User: The target is a CobW C-terminal domain-containing protein from Paracoccus methylarcula: MPVPARGHVPTPAPHGQFASLLLTPDGLVDAEGLAQALAGDPDITRAKGFVPTRTGLALLHVVGHRNSVEAATGDHPVGVVCIGLKGRLDPARLNRAMSDAEAAVRPVS

The starting binder is a nanobody, numbered sequentially rather than by an antibody scheme: QVQLVESGGGLVQAEGSLRLSCLVSGDISNALLMGWYRQAPGKQREFVARIDRFGNINYADSVRGRFTISKDNSKKTLYLQMGSLQPEDTAVYYCRLISYSIYWGQGTQVTVSS

In silico complex, binder last:
């Protein structure tokens, strides 16, 4: 009697295969620069969130290598959630990307 | 045009408590983040605590569990309740508000004697 083949649809990846990291800004942010840096990071699958800018709160989206920045409408919690494979997100590198984006904004006064 | 005025600083013995207040004047409709920073003599200014409009709070590791940030929107006031104070907490404490610009208060001195 042959053993039945294990023909089944692959189990969806459990939540434990992905991790998230919240980047919290500590100043005004160059949102375009941050979006480009995160989109260029090979360990980031997605990123989304809101950052303060010189022109107001901005919505940042990163999916793979693509990114967009647009003015936010309405109230939103400040911060950018970065998603990638567990063990691949490097908090030091990602927080440095935020710090660099903050440093790129020139003081007005 | 936003102005921030801190108060509540002073001299306190170790293990003591203080509550700092930051009164905000002007238009706060665009305020996104508010927070406290401190600068000890000979050191760089460092982050202490921040709160956003939704009440999400972050603390520096050195103060977590001892300090509590809060705000009262009706009074336009940000608070920092500081407990279990140690000499290492001695610094000028600054209130900060972020909107389209970054606004700082003048600072209030906190001195913790051993």
């Amino acid at each position: 009697m042959p053993v039945p083949a294990r023909g089944h649809v692959p189990t969806p990846a459990p939540h434990g295969q992905f991790a998230s990291l919240l980047l919290t800004p500590d100043g005004l942010v160059d949102a375009e620069g941050l979006a480009q840096a995160l989109a260029g990071d090979p360990d980031i699958t997605r990123a989304k969130g809101f950052v303060p800018t010189r022109t107001g709160l901005a919505l940042l989206h990163v999916v793979g290598h693509r990114n967009s920045v647009e003015a936010a409408t309405g109230d939103h919690p400040v911060g950018v959630v970065c998603i990638g494979l567990k063990g691949r997100l490097d908090p030091a590198r990602l927080n440095r990307a935020m710090s660099d984006a903050e440093a790129a904004v020139r003081p007005v006064s | 045009q936003v102005q921030l005025v801190e108060s509540g600083g002073g001299l306190v013995q170790a293990e003591g408590s203080l509550r700092l207040s930051c009164l905000v004047s002007g238009d706060i409709s665009n305020a996104l983040l508010m927070g406290w920073y401190r600068q000890a003599p000979g050191k760089q200014r460092e982050f202490v605590a921040r709160i956003d409009r939704f009440g999400n709070i972050n603390y520096a590791d050195s103060v977590r569990g001892r300090f509590t940030i809060s705000k009262d929107n009706s009074k336009k006031t940000l608070y920092l309740q500081m407990g279990s104070l140690q000499p290492e907490d001695t610094a000028v404490y600054y209130c900060r508000l972020i909107s389209y610009s970054i606004y700082w208060g003048q600072g209030t001195q906190v001195t913790v004697s051993s």

Where do they meet?

Reply: The site is mostly target loops, T24 to L28, T53 to G56 and D75 to V78, with V51, P52 and L57 on adjoining strands. The nanobody engages it through all three CDRs and framework Y37. Every structure and binding effect here is predicted, not measured.

User: Each design modifies the template, the best binder so far. Take F54->Y in CDR2 with S101->E in CDR3. F54 rests on target D75, H76 and P77, while S101 grazes target L28. Is this a stronger binder?

Reply: Yes, it is predicted to be stronger, and it becomes the template. Y54 keeps the same partners and E101 reaches target V108, though binder R50 loses touch with target T24. The added hydroxyl or the longer glutamate could be responsible.

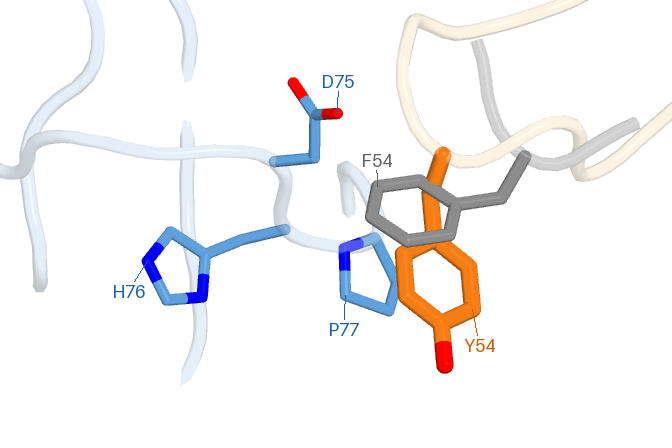
F54->Y beside target D75, H76 and P77, with the old side chain gray, the new one orange and target residues blue. Each close-up shows one of several predicted models, with close polar atoms joined by dashes; a bond that most other predictions lack is treated as absent in the text.

User: CDR2's R53 forms a salt bridge with target D75. What does R53->N do to affinity?

Reply: Predicted affinity increases, so the swap is carried forward. N53 only brushes target D75, and the contacts don't explain the gain. An exposed salt bridge may repay little of the cost of immobilizing arginine.

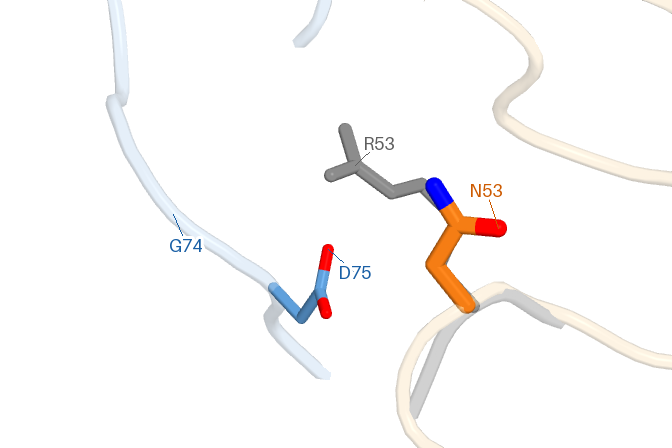
R53->N near target G74 and D75.

User: Does N53->Y with Y100->R hurt or help? N53 has that light contact, and CDR3's Y100 lies against target R54, T55 and G56.

Reply: It hurts badly in the prediction, with no reliable binding pose. Arginine might be repelled by target R54, or tyrosine might crowd binder position 53.

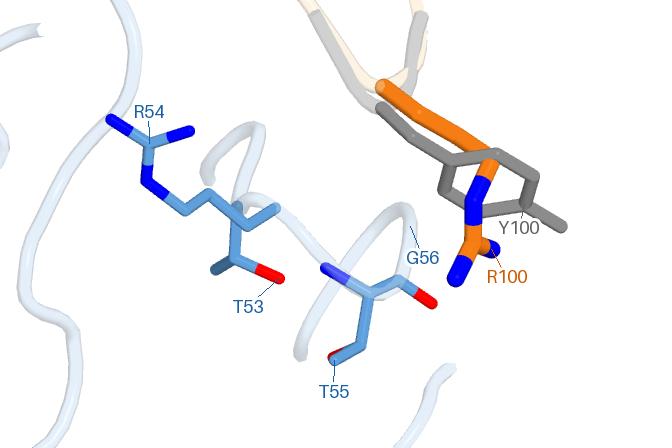
Y100->R beside target T53, R54, T55 and G56.

User: In CDR3, I98 sits on target G27 and L28, and S99 skims target L28 and T53. Is binding preserved with I98->W and S99->L?

Reply: No, predicted binding falls sharply, and the binder has no clear placement. Both side chains grow, perhaps beyond the room available. The template stays.

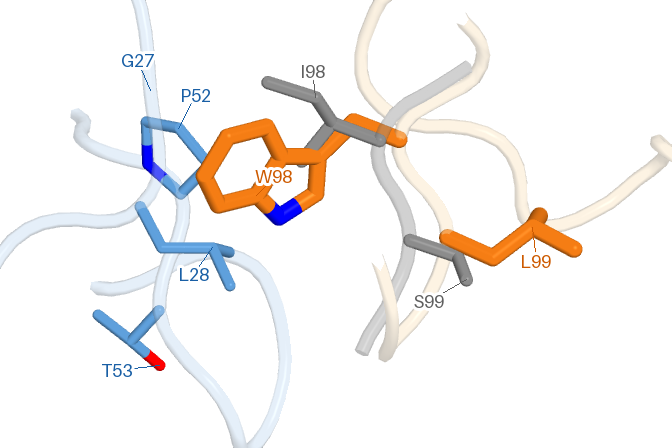
I98->W and S99->L, laid onto the earlier pose, near target G27, L28, P52 and T53.

User: CDR2's D52 touches target V78 and hydrogen-bonds to its backbone, while Y54 covers target D75 to P77. Is binding preserved, improved or reduced after D52->R and Y54->F?

Reply: It is predicted to be greatly reduced, with no dependable pose. Arginine cannot accept a backbone hydrogen bond as aspartate can, though the missing tyrosine hydroxyl may also matter.

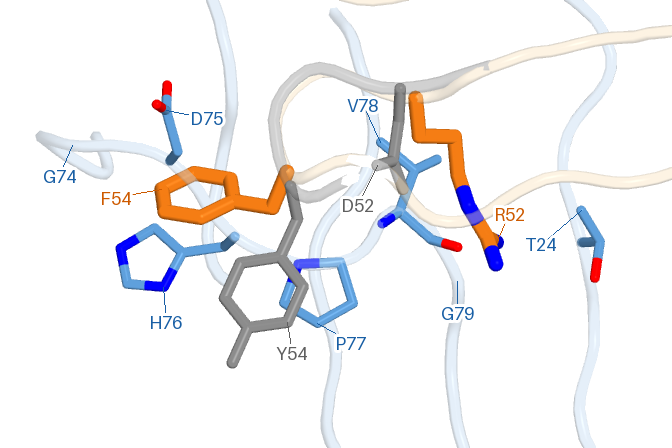
D52->R and Y54->F, laid onto the earlier pose, near target D75, H76, P77 and V78.

User: CDR1's L32 contacts target P52, G56 and L57, and CDR3's I102 leans on target L28. Do L32->I and I102->R make a stronger binder?

Reply: No, the design is predicted to be far weaker, and its position is unresolved. A charge probably suits the greasy target L28 poorly, but isoleucine's different branching could contribute.

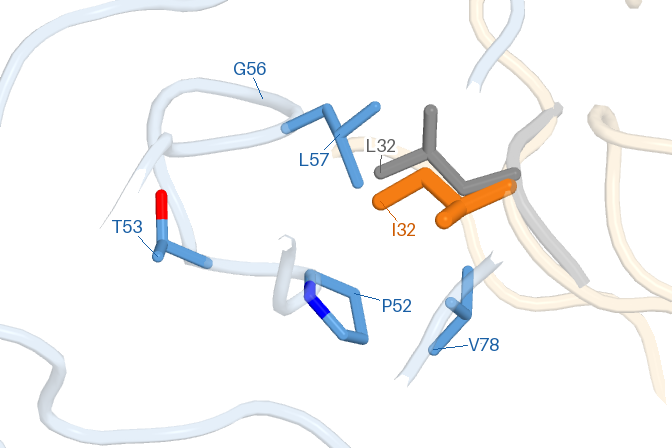
L32->I, laid onto the earlier pose, near target P52, G56 and L57.

User: CDR2's R50 lies against target D26 and forms a salt bridge with it. How does R50->N affect affinity?

Reply: Computed affinity drops steeply, and no convincing complex emerges. Asparagine is neutral and probably too short to reach this target loop.

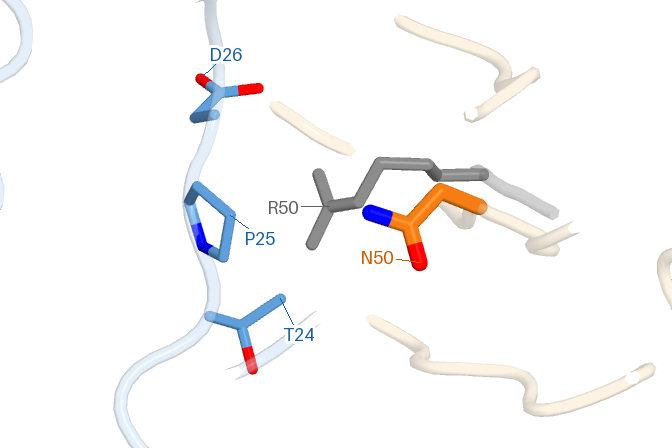
R50->N near target T24, P25 and D26.

User: CDR3's R96 also forms a salt bridge with target D26, and hydrogen-bonds to its backbone. Does R96->M hurt or help?

Reply: It is predicted to hurt severely, leaving no trustworthy pose. Methionine retains much of the length but can make neither interaction, which suggests that arginine's charged tip is what counts.

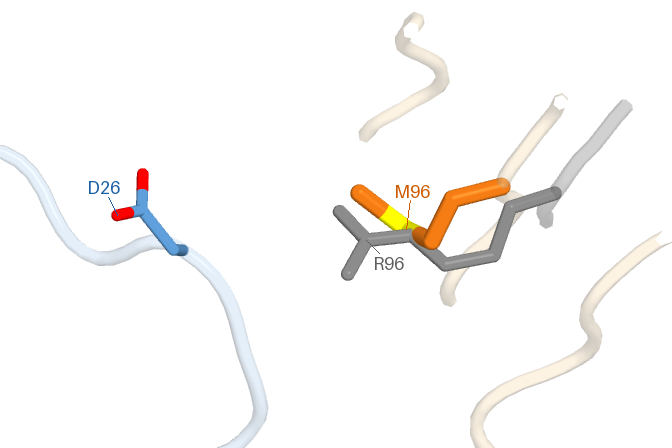
R96->M beside target D26.

User: CDR1's L33 rests on target V78, and I102 on target L28. Does binding survive L33->M with I102->F?

Reply: No, modelled binding is much reduced, without a settled pose. Both positions stay hydrophobic, so shape is the likely problem, though this pair cannot show where.

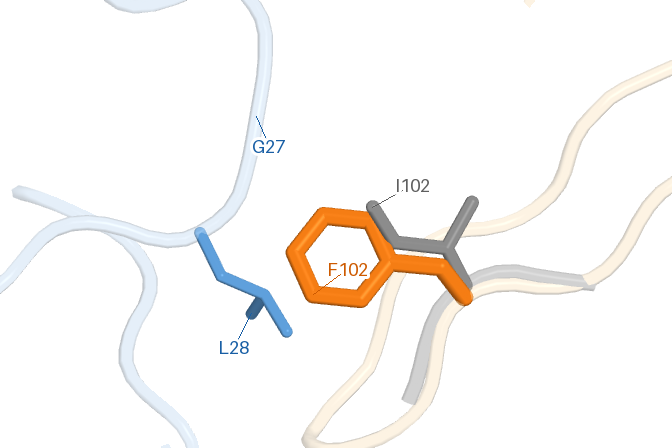
I102->F, laid onto the earlier pose, near target G27 and L28.

User: With only L33->M at that target V78 contact, is binding preserved, improved or reduced?

Reply: It is predicted to be essentially preserved, and the template keeps L33. M33 holds target V78 and adds target P52 without clear benefit. That points to I102->F as the previous design's problem, perhaps because the ring is too bulky.

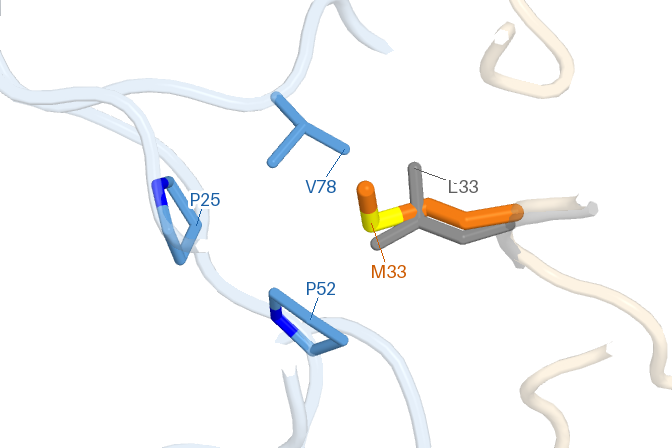
L33->M near target P25, P52 and V78.

User: CDR3's E101 contacts target V108. Is the E101->A design stronger than the template?

Reply: No, it is predicted to be much weaker. A101 loses target V108 and only grazes target L28, much like the original serine. Glutamate's reach or charge seems valuable, although that contact hardly explains so large a drop.

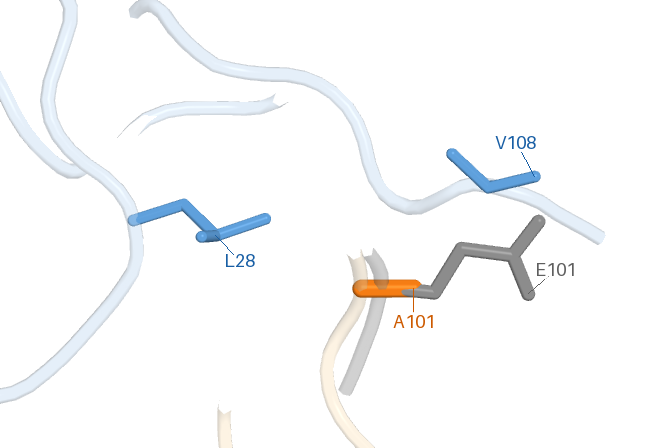
E101->A near target L28 and V108.

User: CDR1's L32 lies on target P52, G56 and L57, while CDR2's N58 just brushes target T24. What do L32->Q and N58->L do to affinity?

Reply: Predicted affinity increases, making this the template. Q32 still touches target P52 and G56, and now hydrogen-bonds to the backbone of target T53 and L57. L58 settles against target T24. Binder D52 gains target P77, while binder R50 loses its salt bridge to target D26. Satisfying backbone groups and adding nonpolar contact could both help, and neither swap is isolated.

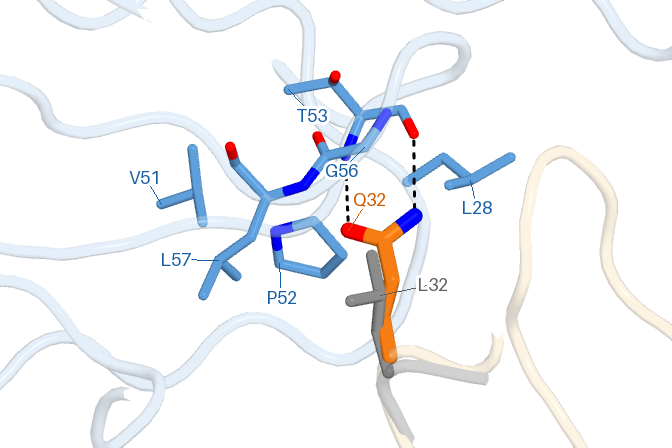
L32->Q near target P52, T53, G56 and L57.

User: R96 still grips target D26, and Y100 lies along target R54 to G56. Does R96->Y with Y100->E hurt or help?

Reply: It hurts greatly in the prediction, and no credible pose remains. Losing R96 may be enough, as the methionine design suggests, so any benefit of glutamate near target R54 would be hidden.

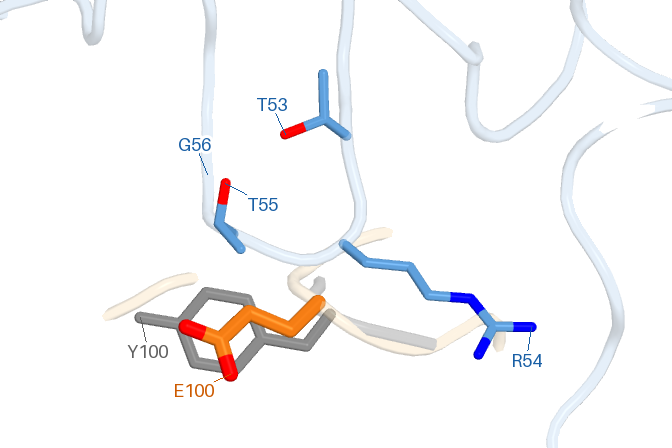
Y100->E, laid onto the earlier pose, beside target R54, T55 and G56.

User: Is binding preserved with L33->I, where CDR1's leucine meets target V78?

Reply: No, predicted binding is reduced. I33 still touches target V78, but binder D52 loses target P77. Since methionine is tolerated, branching next to the backbone may be what disturbs the fit.

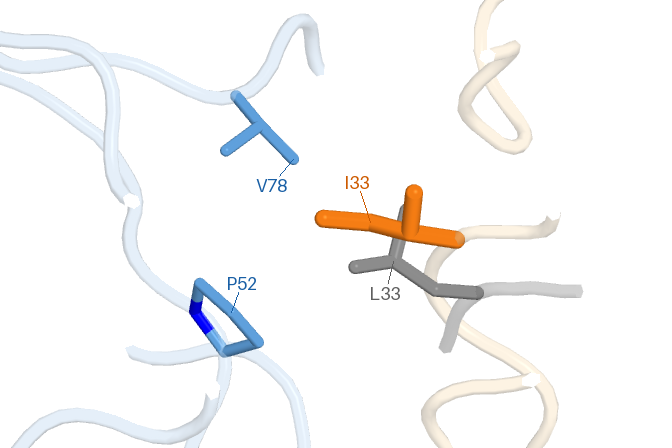
L33->I near target P52 and V78.

User: R50 now hydrogen-bonds to the backbone of target P25, and Y100 covers target R54 to G56. Is binding preserved, improved or reduced following R50->G and Y100->F?

Reply: It is predicted to be heavily reduced, with no reliable placement. Glycine removes a side chain that asparagine already fails to replace, so the effect of losing the tyrosine hydroxyl is unclear.

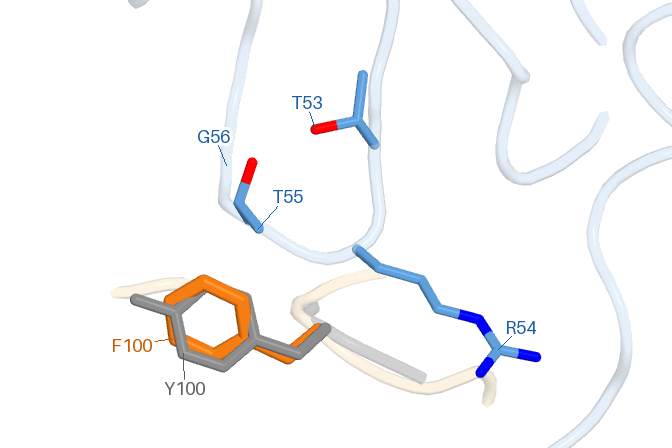
Y100->F, laid onto the earlier pose, beside target R54, T55 and G56.

User: Q32 bonds to the backbone of target T53 and L57, and Y54 rests on target D75 to P77. Do the reversions Q32->L and Y54->F give a stronger binder?

Reply: No, a far weaker one is predicted. L32 touches target P52 and L57 without those hydrogen bonds. F54 keeps the same partners, but binder D52 loses its packing on target P77 and V78, and binder N53 slips off target D75. Either missing polar group might loosen the fit.

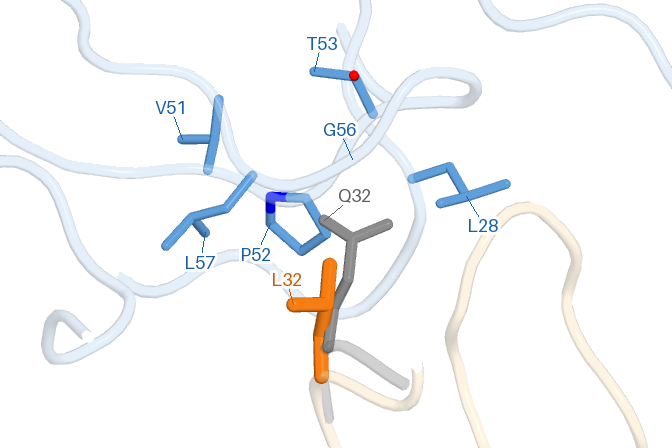
Q32->L near target P52, T53, G56 and L57.

User: Starting from those same template contacts, how do Q32->I and Y54->I affect affinity?

Reply: Predicted affinity decreases. I32 meets target P52, G56 and L57 but makes no backbone hydrogen bonds, and I54 still covers target D75 to P77. Binder D52 loses target P77, and binder Y100 loses target R54. Nonpolar contact alone seems insufficient at one or both positions.

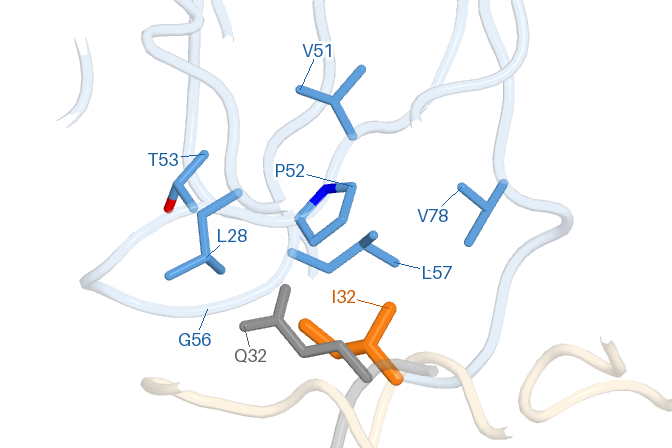
Q32->I near target P52, T53, G56 and L57.

User: Which design is best overall?

Reply: The one carrying L32->Q, R53->N, F54->Y, N58->L and S101->E. It has a confidently modelled interface and is predicted to bind far better than the start: QVQLVESGGGLVQAEGSLRLSCLVSGDISNAQLMGWYRQAPGKQREFVARIDNYGNILYADSVRGRFTISKDNSKKTLYLQMGSLQPEDTAVYYCRLISYEIYWGQGTQVTVSS

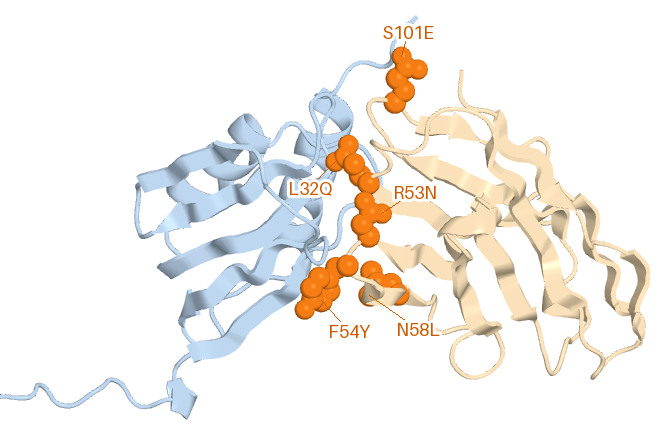
The final complex, with the target pale blue, the binder pale orange and side chains that differ from the start as orange spheres.

User: What does this target want from a binder?

Reply: The predictions favor polar partners for the target's P25 and D26: binder R96 and Y37 at D26, and binder R50 at the P25 backbone. They also favor side chains that hydrogen-bond to backbone elsewhere, with binder Q32 at target T53 and L57, and binder D52 at target V78.

Around these, they favor moderately sized hydrophobic side chains: binder I98 and I102 on target L28, leucine or methionine at binder 33 on target V78, and binder L58 on target T24. Binder Y54 and Y100 lie against target loops, though neither is tested alone. Asparagine is preferred to arginine at binder 53, and glutamate to alanine at binder 101, even though the final model lacks the target V108 contact.

They argue against replacing binder R50 or R96, and against isoleucine at binder 33. Paired swaps suggest also avoiding extra bulk at binder 98, 99 and 102, arginine at binder 52, and losing the polar groups at binder 32 and 54 together.